Side-chain swaps in an antibody Fv against a toxin 44 domain protein

The target is a bacterial toxin 44 domain-containing protein from Pseudomonadota, possibly a single domain of it. The site is a largely nonpolar loop and the helices and loops around it.

Target sequence: MSTHPTSPEGVSVDANMAYIRREFGTLVGPLDYHWFYEQVRNKGPWDFKQRGSFEDFGNFHYGAVGYAGGIPESVLLRAAGCAQMKAGTSLDRWGDCWSSPPYGDDPNDQRFIKLGIEYAKNKGY

Starting Fv: VH: EVQLVQSGAEVKKPGSSVKVSCKASGYTFSNSNISWVRQAPGQGLEWMGEINPKRGISYYAQKFQGRVTITADESTSTAYMELSSLRSEDTAVYYCARTDKESFVPFQYWGQGTLVTVSS VL: NFMLTQPHSVSESPGKTVTISCTRSSGGIIGSYVQWYQQRPGSAPTTVIYRDDERPSGVPDRFSGSIDSSSNSASLTISGLKTEDEADYYCQSVDLFIFNVVFGGGTKLTVL

Predicted starting complex, target first:
Amino acid sequence: MSTHPTSPEGVSVDANMAYIRREFGTLVGPLDYHWFYEQVRNKGPWDFKQRGSFEDFGNFHYGAVGYAGGIPESVLLRAAGCAQMKAGTSLDRWGDCWSSPPYGDDPNDQRFIKLGIEYAKNKGY
Amino acid sequence: EVQLVQSGAEVKKPGSSVKVSCKASGYTFSNSNISWVRQAPGQGLEWMGEINPKRGISYYAQKFQGRVTITADESTSTAYMELSSLRSEDTAVYYCARTDKESFVPFQYWGQGTLVTVSS
Amino acid sequence: NFMLTQPHSVSESPGKTVTISCTRSSGGIIGSYVQWYQQRPGSAPTTVIYRDDERPSGVPDRFSGSIDSSSNSASLTISGLKTEDEADYYCQSVDLFIFNVVFGGGTKLTVL
């Protein structure tokens, strides 16, 4: 089982997971979390969600690299929901990021984040 | 064995600055972040900021923004915290602490603490 | 910004169990990991719990951590209390929106 959403040309989720582990070991302090935020935020180097048809890959990649960096699954899922609520793109039926799944996020985005997390787990992260 | 050894106690006057050192040994200095945490007498722990020595980037708690500077010298494996415009309420023990990225134990290793007394 | 609120003091007899709470004022407690530190007088803190419920090597299994999302709190539980457990205890988490380390106010544990 090695399939994942089609990636943009020149982008490797495996390479980016390895990069985090080589450069940081794990993301354990506020400085490391700030760096990760800068990579994945809107218009950041790892913002693949905004690249045309790569939305599913973007969510998958976020989950995989975040988990490989040591961010807990619950934190990754909630942070995505909180970002959706702050952007004003959340629906009432999605709840809110302080409560239960999908934490104010699009359920499809949550699904691909979880798939990325599982991918990282299967790679030994 | 990981050790963080801090500079000695200091007595300072209000309005001056203090610079505390934290010399690390027993690991590759650039592989871990160093935080600075202070504790006023009889009070709790207060995080001041953190540096990533490999990237040379520091991040400061909002309360100390503009008064604190955290630096590192990789060649001597030493982190520094400088606090300016000292007031009497800055009297505290100042700790450096290392995050253990490989075992996921935040602030597992602490320096012995440096007492800074600010008195007129 | 959020605060972590702990009781100022707790006391209990040797051999008994004590629980120290750590309540987050805004945002969810499960939004980031909670750590617990023990500090004896005149010493630097030492980690007794990290990542909500994990113990560093050398910490006895009578120390345990837990999260209660319904009360928005974390707890440190110490069973089989010993007089050597008398110390100050601090919870700690990270605010992932402003990237700040937050410590609880501390709890003085007295073993009588």
């Amino acid at each position: 089982m090695s399939t994942h959403p089609t990636s943009p040309e020149g982008v490797s989720v495996d390479a980016n997971m390895a990069y985090i582990r080589r450069e940081f070991g794990t993301l354990v302090g506020p400085l490391d979390y700030h760096w990760f935020y800068e990579q994945v935020r809107n218009k950041g180097p790892w913002d693949f969600k905004q690249r045309g048809s790569f939305e599913d890959f973007g969510n998958f990649h976020y989950g995989a690299v975040g988990y490989a960096g040591g961010i807990p699954e619950s934190v990754l899922l909630r942070a995505a929901g909180c970002a959706q609520m702050k952007a004003g793109t959340s629906l009432d039926r999605w709840g809110d990021c302080w409560s239960s799944p999908p934490y104010g996020d699009d359920p499809n985005d949550q699904r691909f984040i979880k798939l990325g997390i599982e991918y990282a787990k299967n790679k030994g992260y | 064995e990981v050790q963080l050894v801090q500079s000695g106690a200091e007595v300072k006057k209000p309005g001056s600055s203090v610079k505390v050192s934290c010399k690390a040994s027993g690991y590759t200095f650039s592989n871990s972040n160093i935080s600075w945490v202070r504790q006023a007498p009889g009070q709790g722990l207060e995080w001041m900021g953190e540096i990533n020595p490999k990237r040379g980037i520091s991040y400061y708690a909002q309360k100390f923004q503009g008064r604190v500077t955290i630096t590192a010298d990789e060649s001597t494996s030493t982190a520094y915290m400088e606090l300016s415009s000292l007031r009497s309420e800055d009297t505290a023990v100042y700790y450096c602490a290392r995050t253990d990225k490989e075992s996921f134990v935040p602030f597992q290793y602490w320096g012995q603490g440096t007492l800074v007394t600010v008195s007129s | 910004n959020f605060m972590l609120t702990q009781p100022h003091s707790v006391s209990e007899s040797p051999g008994k169990t004590v629980t120290i709470s750590c309540t987050r004022s805004s945002g969810g407690i499960i939004g980031s990991y909670v750590q617990w530190y023990q500090q004896r007088p005149g010493s630097a803190p030492t980690t007794v719990i990290y990542r909500d419920d994990e113990r560093p090597s050398g910490v006895p299994d009578r120390f345990s951590g837990s999260i209660d999302s319904s009360s928005n709190s974390a707890s440190l539980t110490i069973s089989g209390l010993k007089t050597e457990d008398e110390a100050d205890y601090y919870c700690q988490s990270v605010d992932l929106f402003i990237f700040n380390v937050v410590f609880g106010g501390g709890t003085k544990l007295t073993v009588l």

Binder residues are marked HC (heavy chain) or LC (light chain), and unmarked residues are the target's. Numbering is sequential along each chain. All structures and outcomes are computed rather than measured, with each effect judged by comparing predicted interfaces.

Mutant 1 swaps V to I at position 94 in LC CDR3, where valine rests on P30. Predicted binding is improved, and this becomes the running best. Isoleucine meets target Y33, which LC L96 releases, and LC F97 picks up C97. The extra carbon probably helps it reach the aromatic ring.

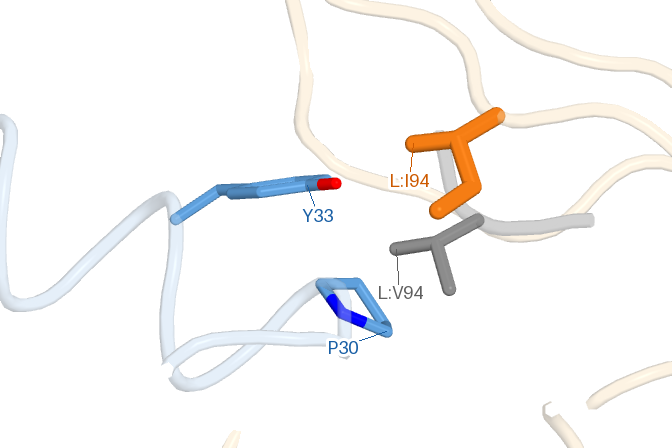
LC V to I at position 94 with target P30 and Y33, showing the old side chain in gray, the new in orange and the target in blue. These views use one predicted model apiece and draw its polar contacts as dashes; some don't hold up in repeat predictions, and the text doesn't count them.

Mutant 2 swaps I to Y at position 51 in HC CDR2, where isoleucine only grazes L31. Predicted binding is essentially unchanged, so the running best stands. Tyrosine also just grazes L31, and the contacts gained and lost elsewhere appear to cancel.

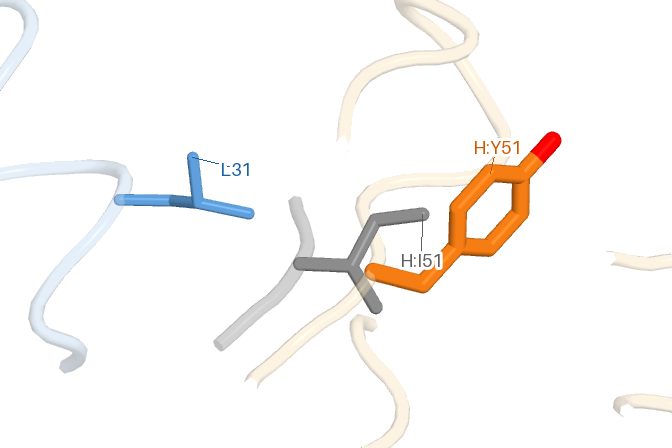
HC I to Y at position 51, beside target L31.

Mutant 3 pairs HC K to H at position 101 with LC Y to L at position 33. The lysine hydrogen-bonds to T26, lies against T26 and V28, and forms a salt bridge with D32; the tyrosine covers P72 and V75. Predicted affinity rises, and both swaps are kept. Histidine hydrogen-bonds to D32 and the F24 backbone while its own backbone holds T26. Leucine retains P72 and V75, and LC R51 now reaches P72 and the G70 backbone. A better polar fit, a less bulky LC side chain or both could be responsible.

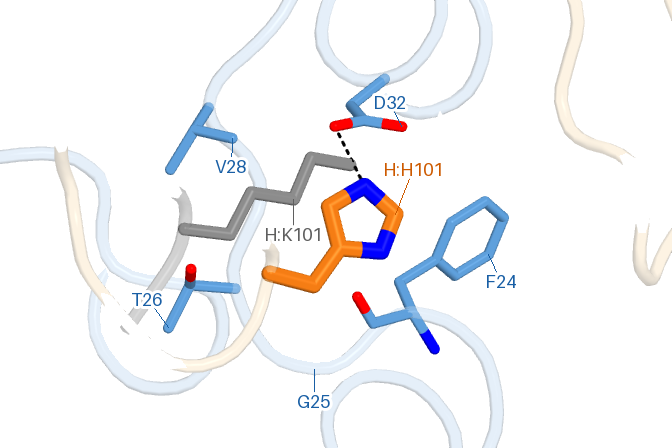
HC K to H at position 101, among target F24, G25, T26, V28 and D32.

Mutant 4 changes LC CDR3 twice: N to Y at position 100 and V to T at position 101. The asparagine has no lasting target contact, and the valine sits on P30. Predicted binding is improved, and the pair joins the running best. Both new residues merely brush P30, while LC L96 moves from target Y33 to C82. The loop may settle differently, but the contacts give no clear explanation.

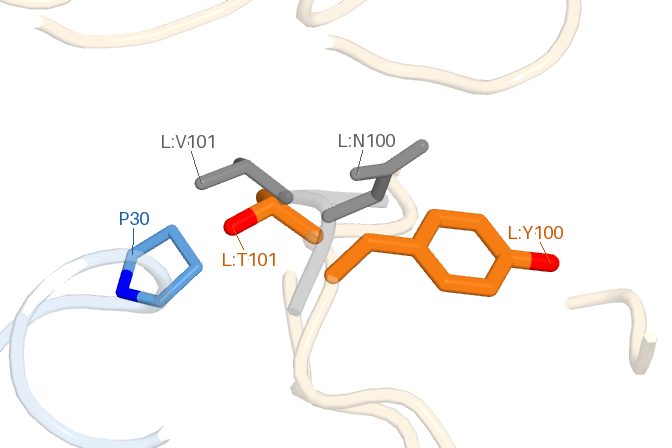
LC N to Y at position 100 and V to T at position 101, near target P30.

Mutant 5 combines LC G to D at position 28 with LC F to L at position 99. The glycine skims W98, and the phenylalanine lies against target Y33, H34 and Y37. Predicted affinity falls, and neither swap is kept. The Fv adopts a different pose, with leucine on L31 and H34 and aspartate just reaching K86. Losing a ring from that aromatic cluster is a plausible cause, though the aspartate may contribute.

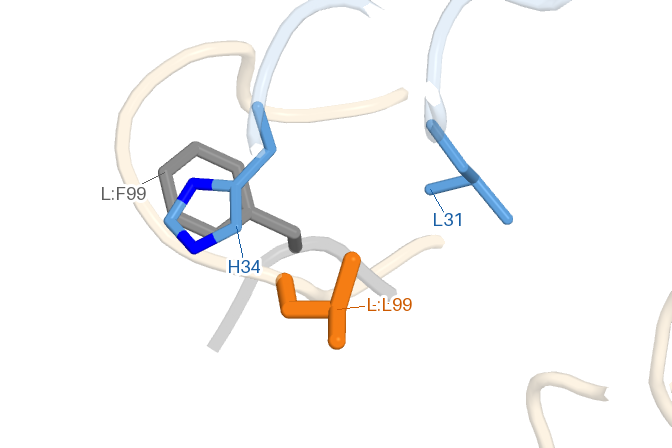
LC F to L at position 99 with target L31 and H34, the old binder overlaid on the new pose.

Mutant 6 swaps L to Y at position 33 of the LC, restoring the starting residue. The leucine currently touches target Y33, P72 and V75. Predicted binding is reduced, so leucine stays. Tyrosine keeps only P72, and LC R51 loses G70 and P72. This single swap suggests that leucine fits the nonpolar patch better and leaves room for the arginine.

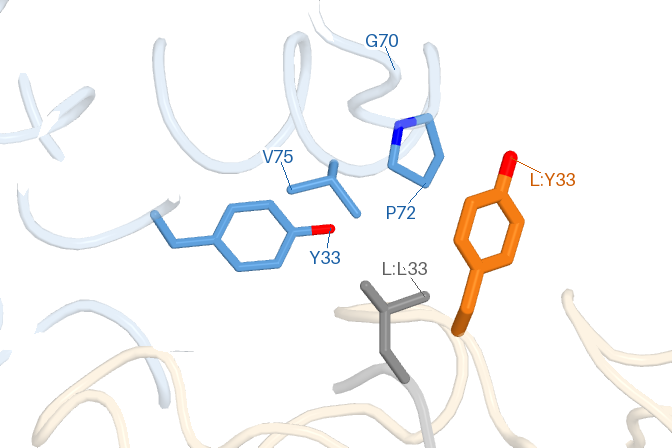
LC L to Y at position 33, with target Y33, G70, P72 and V75.

Mutant 7 carries HC N to Y at position 33 and LC S to P at position 32. The asparagine hydrogen-bonds to D32; the serine has no consistent target partner. Predicted affinity falls sharply, and both are dropped. No reliable pose emerges. Tyrosine might crowd D32, or proline might distort LC CDR1.

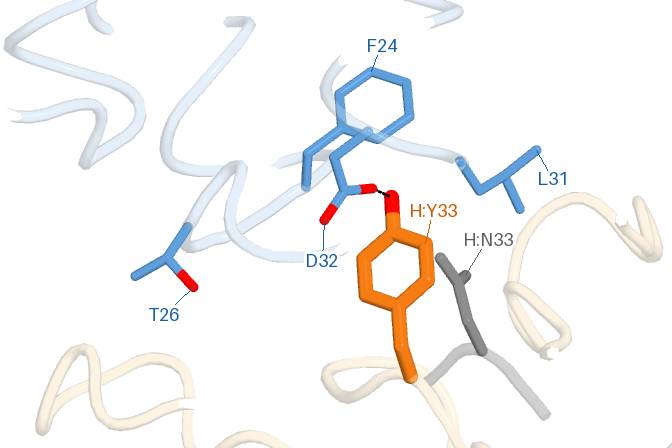
HC N to Y at position 33, with target F24, T26, L31 and D32.

Mutant 8 joins HC F to E at position 104 to the same LC S to P at position 32. The phenylalanine rests on T26 and G70. Predicted binding is greatly reduced, leaving the running best as it is. The Fv cannot be placed with confidence. A charge in place of a packing ring could be costly, but the proline shared with mutant 7 is also suspect.

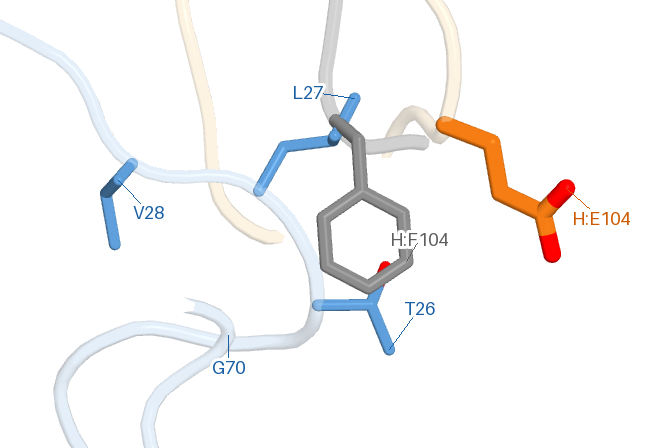
HC F to E at position 104, with target T26, L27, V28 and G70.

Mutant 9 makes HC H to I at position 101 and LC R to H at position 51. The HC histidine hydrogen-bonds to F24, T26 and D32, while the arginine bonds to the G70 backbone and leans on P72. Predicted affinity falls steeply, and the pair is discarded. Isoleucine only packs against T26, the new LC histidine hardly reaches P72, and HC R55 loses its salt bridge to E23. The missing polar contacts probably explain the drop, though each swap's share is unknown.

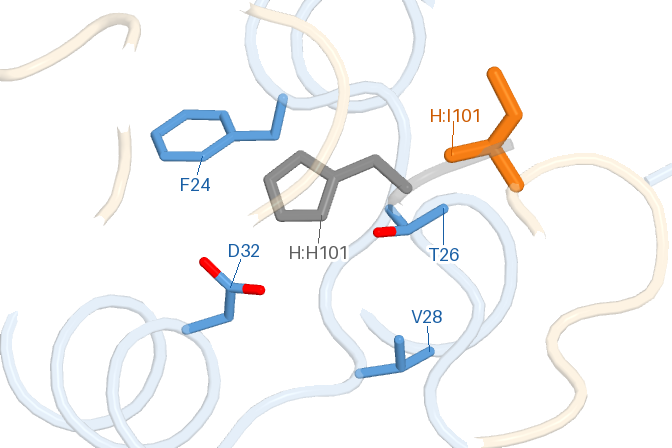
HC H to I at position 101, with target F24, T26, V28 and D32.

Mutant 10 alters HC CDR2 with E to F at position 50 and K to Y at position 54. The glutamate lies against P30 and L31, near the like-charged D32; the lysine grazes R22 and E23. Predicted binding is much reduced, and neither is carried forward. The pose is too uncertain to yield contacts. A ring at HC 50 may be too bulky beside the target loop, but the tyrosine cannot be cleared.

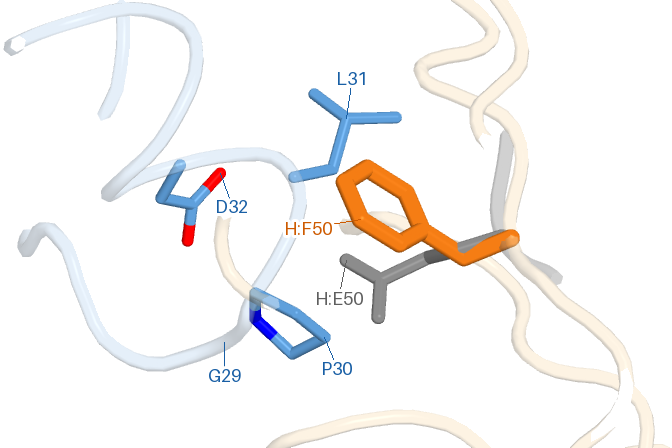
HC E to F at position 50, overlaid on the earlier pose, with target G29, P30, L31 and D32.

Mutant 11 swaps V to E at position 105 in HC CDR3, where valine only brushes V28. Predicted affinity falls a long way, so valine remains. There is no dependable pose, and so light a contact does not explain the loss. Perhaps valine supports the CDR's shape in a spot unsuited to charge.

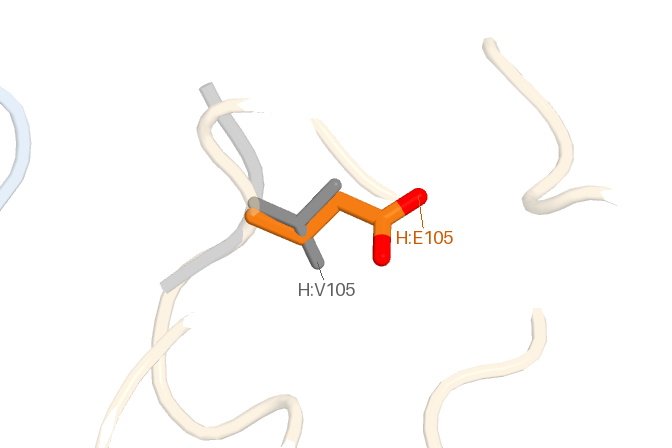
HC V to E at position 105, overlaid on the earlier pose, with no target residue near enough to draw.

Mutant 12 combines HC E to K at position 50 with LC G to F at position 27. The glutamate sits on P30 and L31 near D32, and the glycine skims W98. Predicted binding is severely reduced, and both are set aside. Placement is again uncertain. Although lysine could complement D32, glutamate's fit may matter more than its charge; alternatively, LC CDR1 may need its glycine.

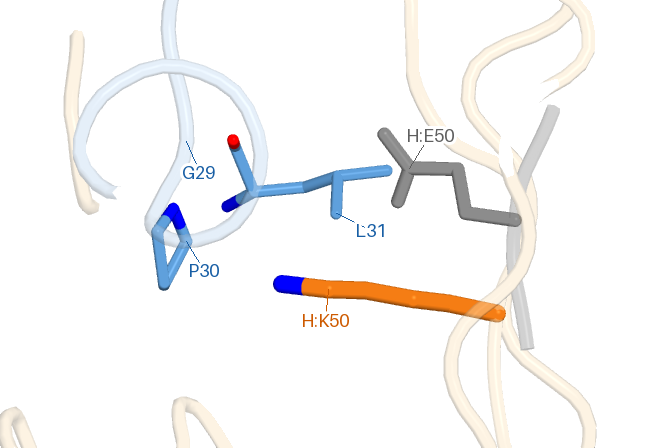
HC E to K at position 50, with target G29, P30 and L31.

Mutant 13 swaps E to T at position 102 in HC CDR3, where glutamate lightly touches T26. Predicted affinity rises, making this the running best. Threonine touches T26 just as lightly, while HC I57 gains W35. The benefit seems indirect, perhaps through loop shape or the removal of a charge.

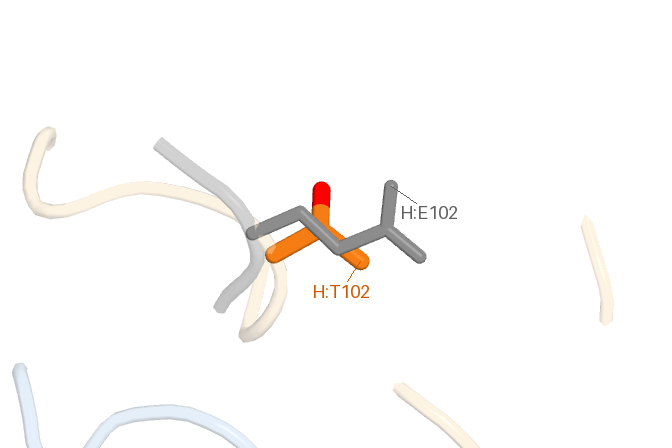
HC E to T at position 102, with no target residue near enough to draw.

Mutant 14 has HC T to M at position 99 and LC I to M at position 30. The threonine rests on V28 and the isoleucine on R78. Predicted binding is about level, and the running best holds. The HC methionine only skims V28, G29 and P30, while the LC methionine keeps R78 and adds a hydrogen bond to it through its own backbone. A loss and a gain may offset each other.

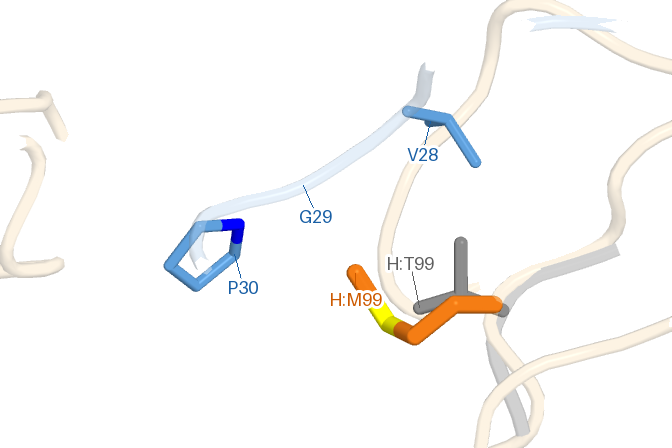
HC T to M at position 99, with target V28, G29 and P30.

Mutant 15 changes HC CDR3 with H to K at position 101 and P to Y at position 106. The histidine bonds to F24, T26 and D32, and the proline lies on V28. Predicted affinity falls heavily, and neither swap is retained. No trustworthy pose is found. Lysine is accommodated in the starting design, which casts suspicion on replacing the rigid proline, although losing histidine may add to the cost.

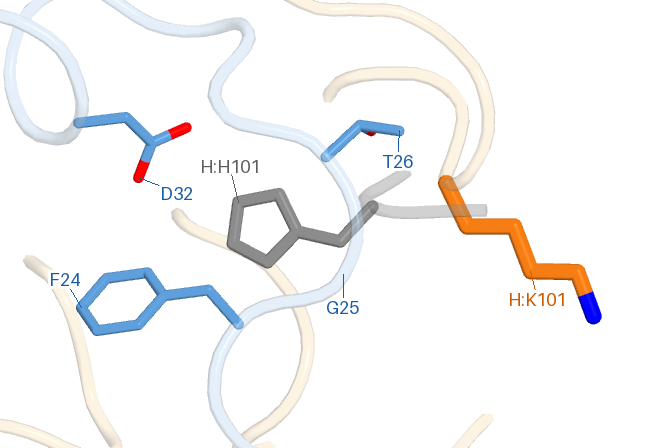
HC H to K at position 101, overlaid on the earlier pose, with target F24, G25, T26 and D32.

The overall best is mutant 13, carrying HC H101 and T102 with LC L33, I94, Y100 and T101. Its predicted binding is greatly improved over the start, and its modelled interface is moderately confident.

Final Fv: VH: EVQLVQSGAEVKKPGSSVKVSCKASGYTFSNSNISWVRQAPGQGLEWMGEINPKRGISYYAQKFQGRVTITADESTSTAYMELSSLRSEDTAVYYCARTDHTSFVPFQYWGQGTLVTVSS VL: NFMLTQPHSVSESPGKTVTISCTRSSGGIIGSLVQWYQQRPGSAPTTVIYRDDERPSGVPDRFSGSIDSSSNSASLTISGLKTEDEADYYCQSIDLFIFYTVFGGGTKLTVL

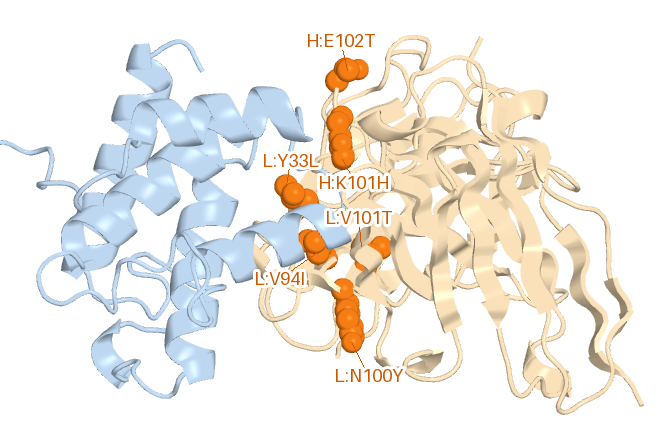
The final complex, with the target pale blue, the binder pale orange and side chains that differ from the start as orange spheres.

The predictions favor a binder that covers the nonpolar stretch from V28 to L31 and hydrogen-bonds to its edges. HC W47, E50, T99, P106 and F107 supply much of the cover, with HC F104 on T26 and G70. Histidine at HC 101 links F24, T26 and D32, HC N33 also bonds to D32, and the positive HC K54 and R55 pair with E23. At HC 102, threonine is preferred to glutamate.

On the LC, they favor aliphatic side chains at 33 and 94 around target Y33, arginine at 51 for the G70 backbone, and phenylalanines at 97 and 99 against the target's aromatic patches. They argue against tyrosine at LC 33 and glutamate at HC 105. More tentatively, because these swaps come only in pairs, they disfavor proline at LC 32, large rings at HC 33, 50 or 106, lysine at HC 50, isoleucine at HC 101 and glutamate at HC 104.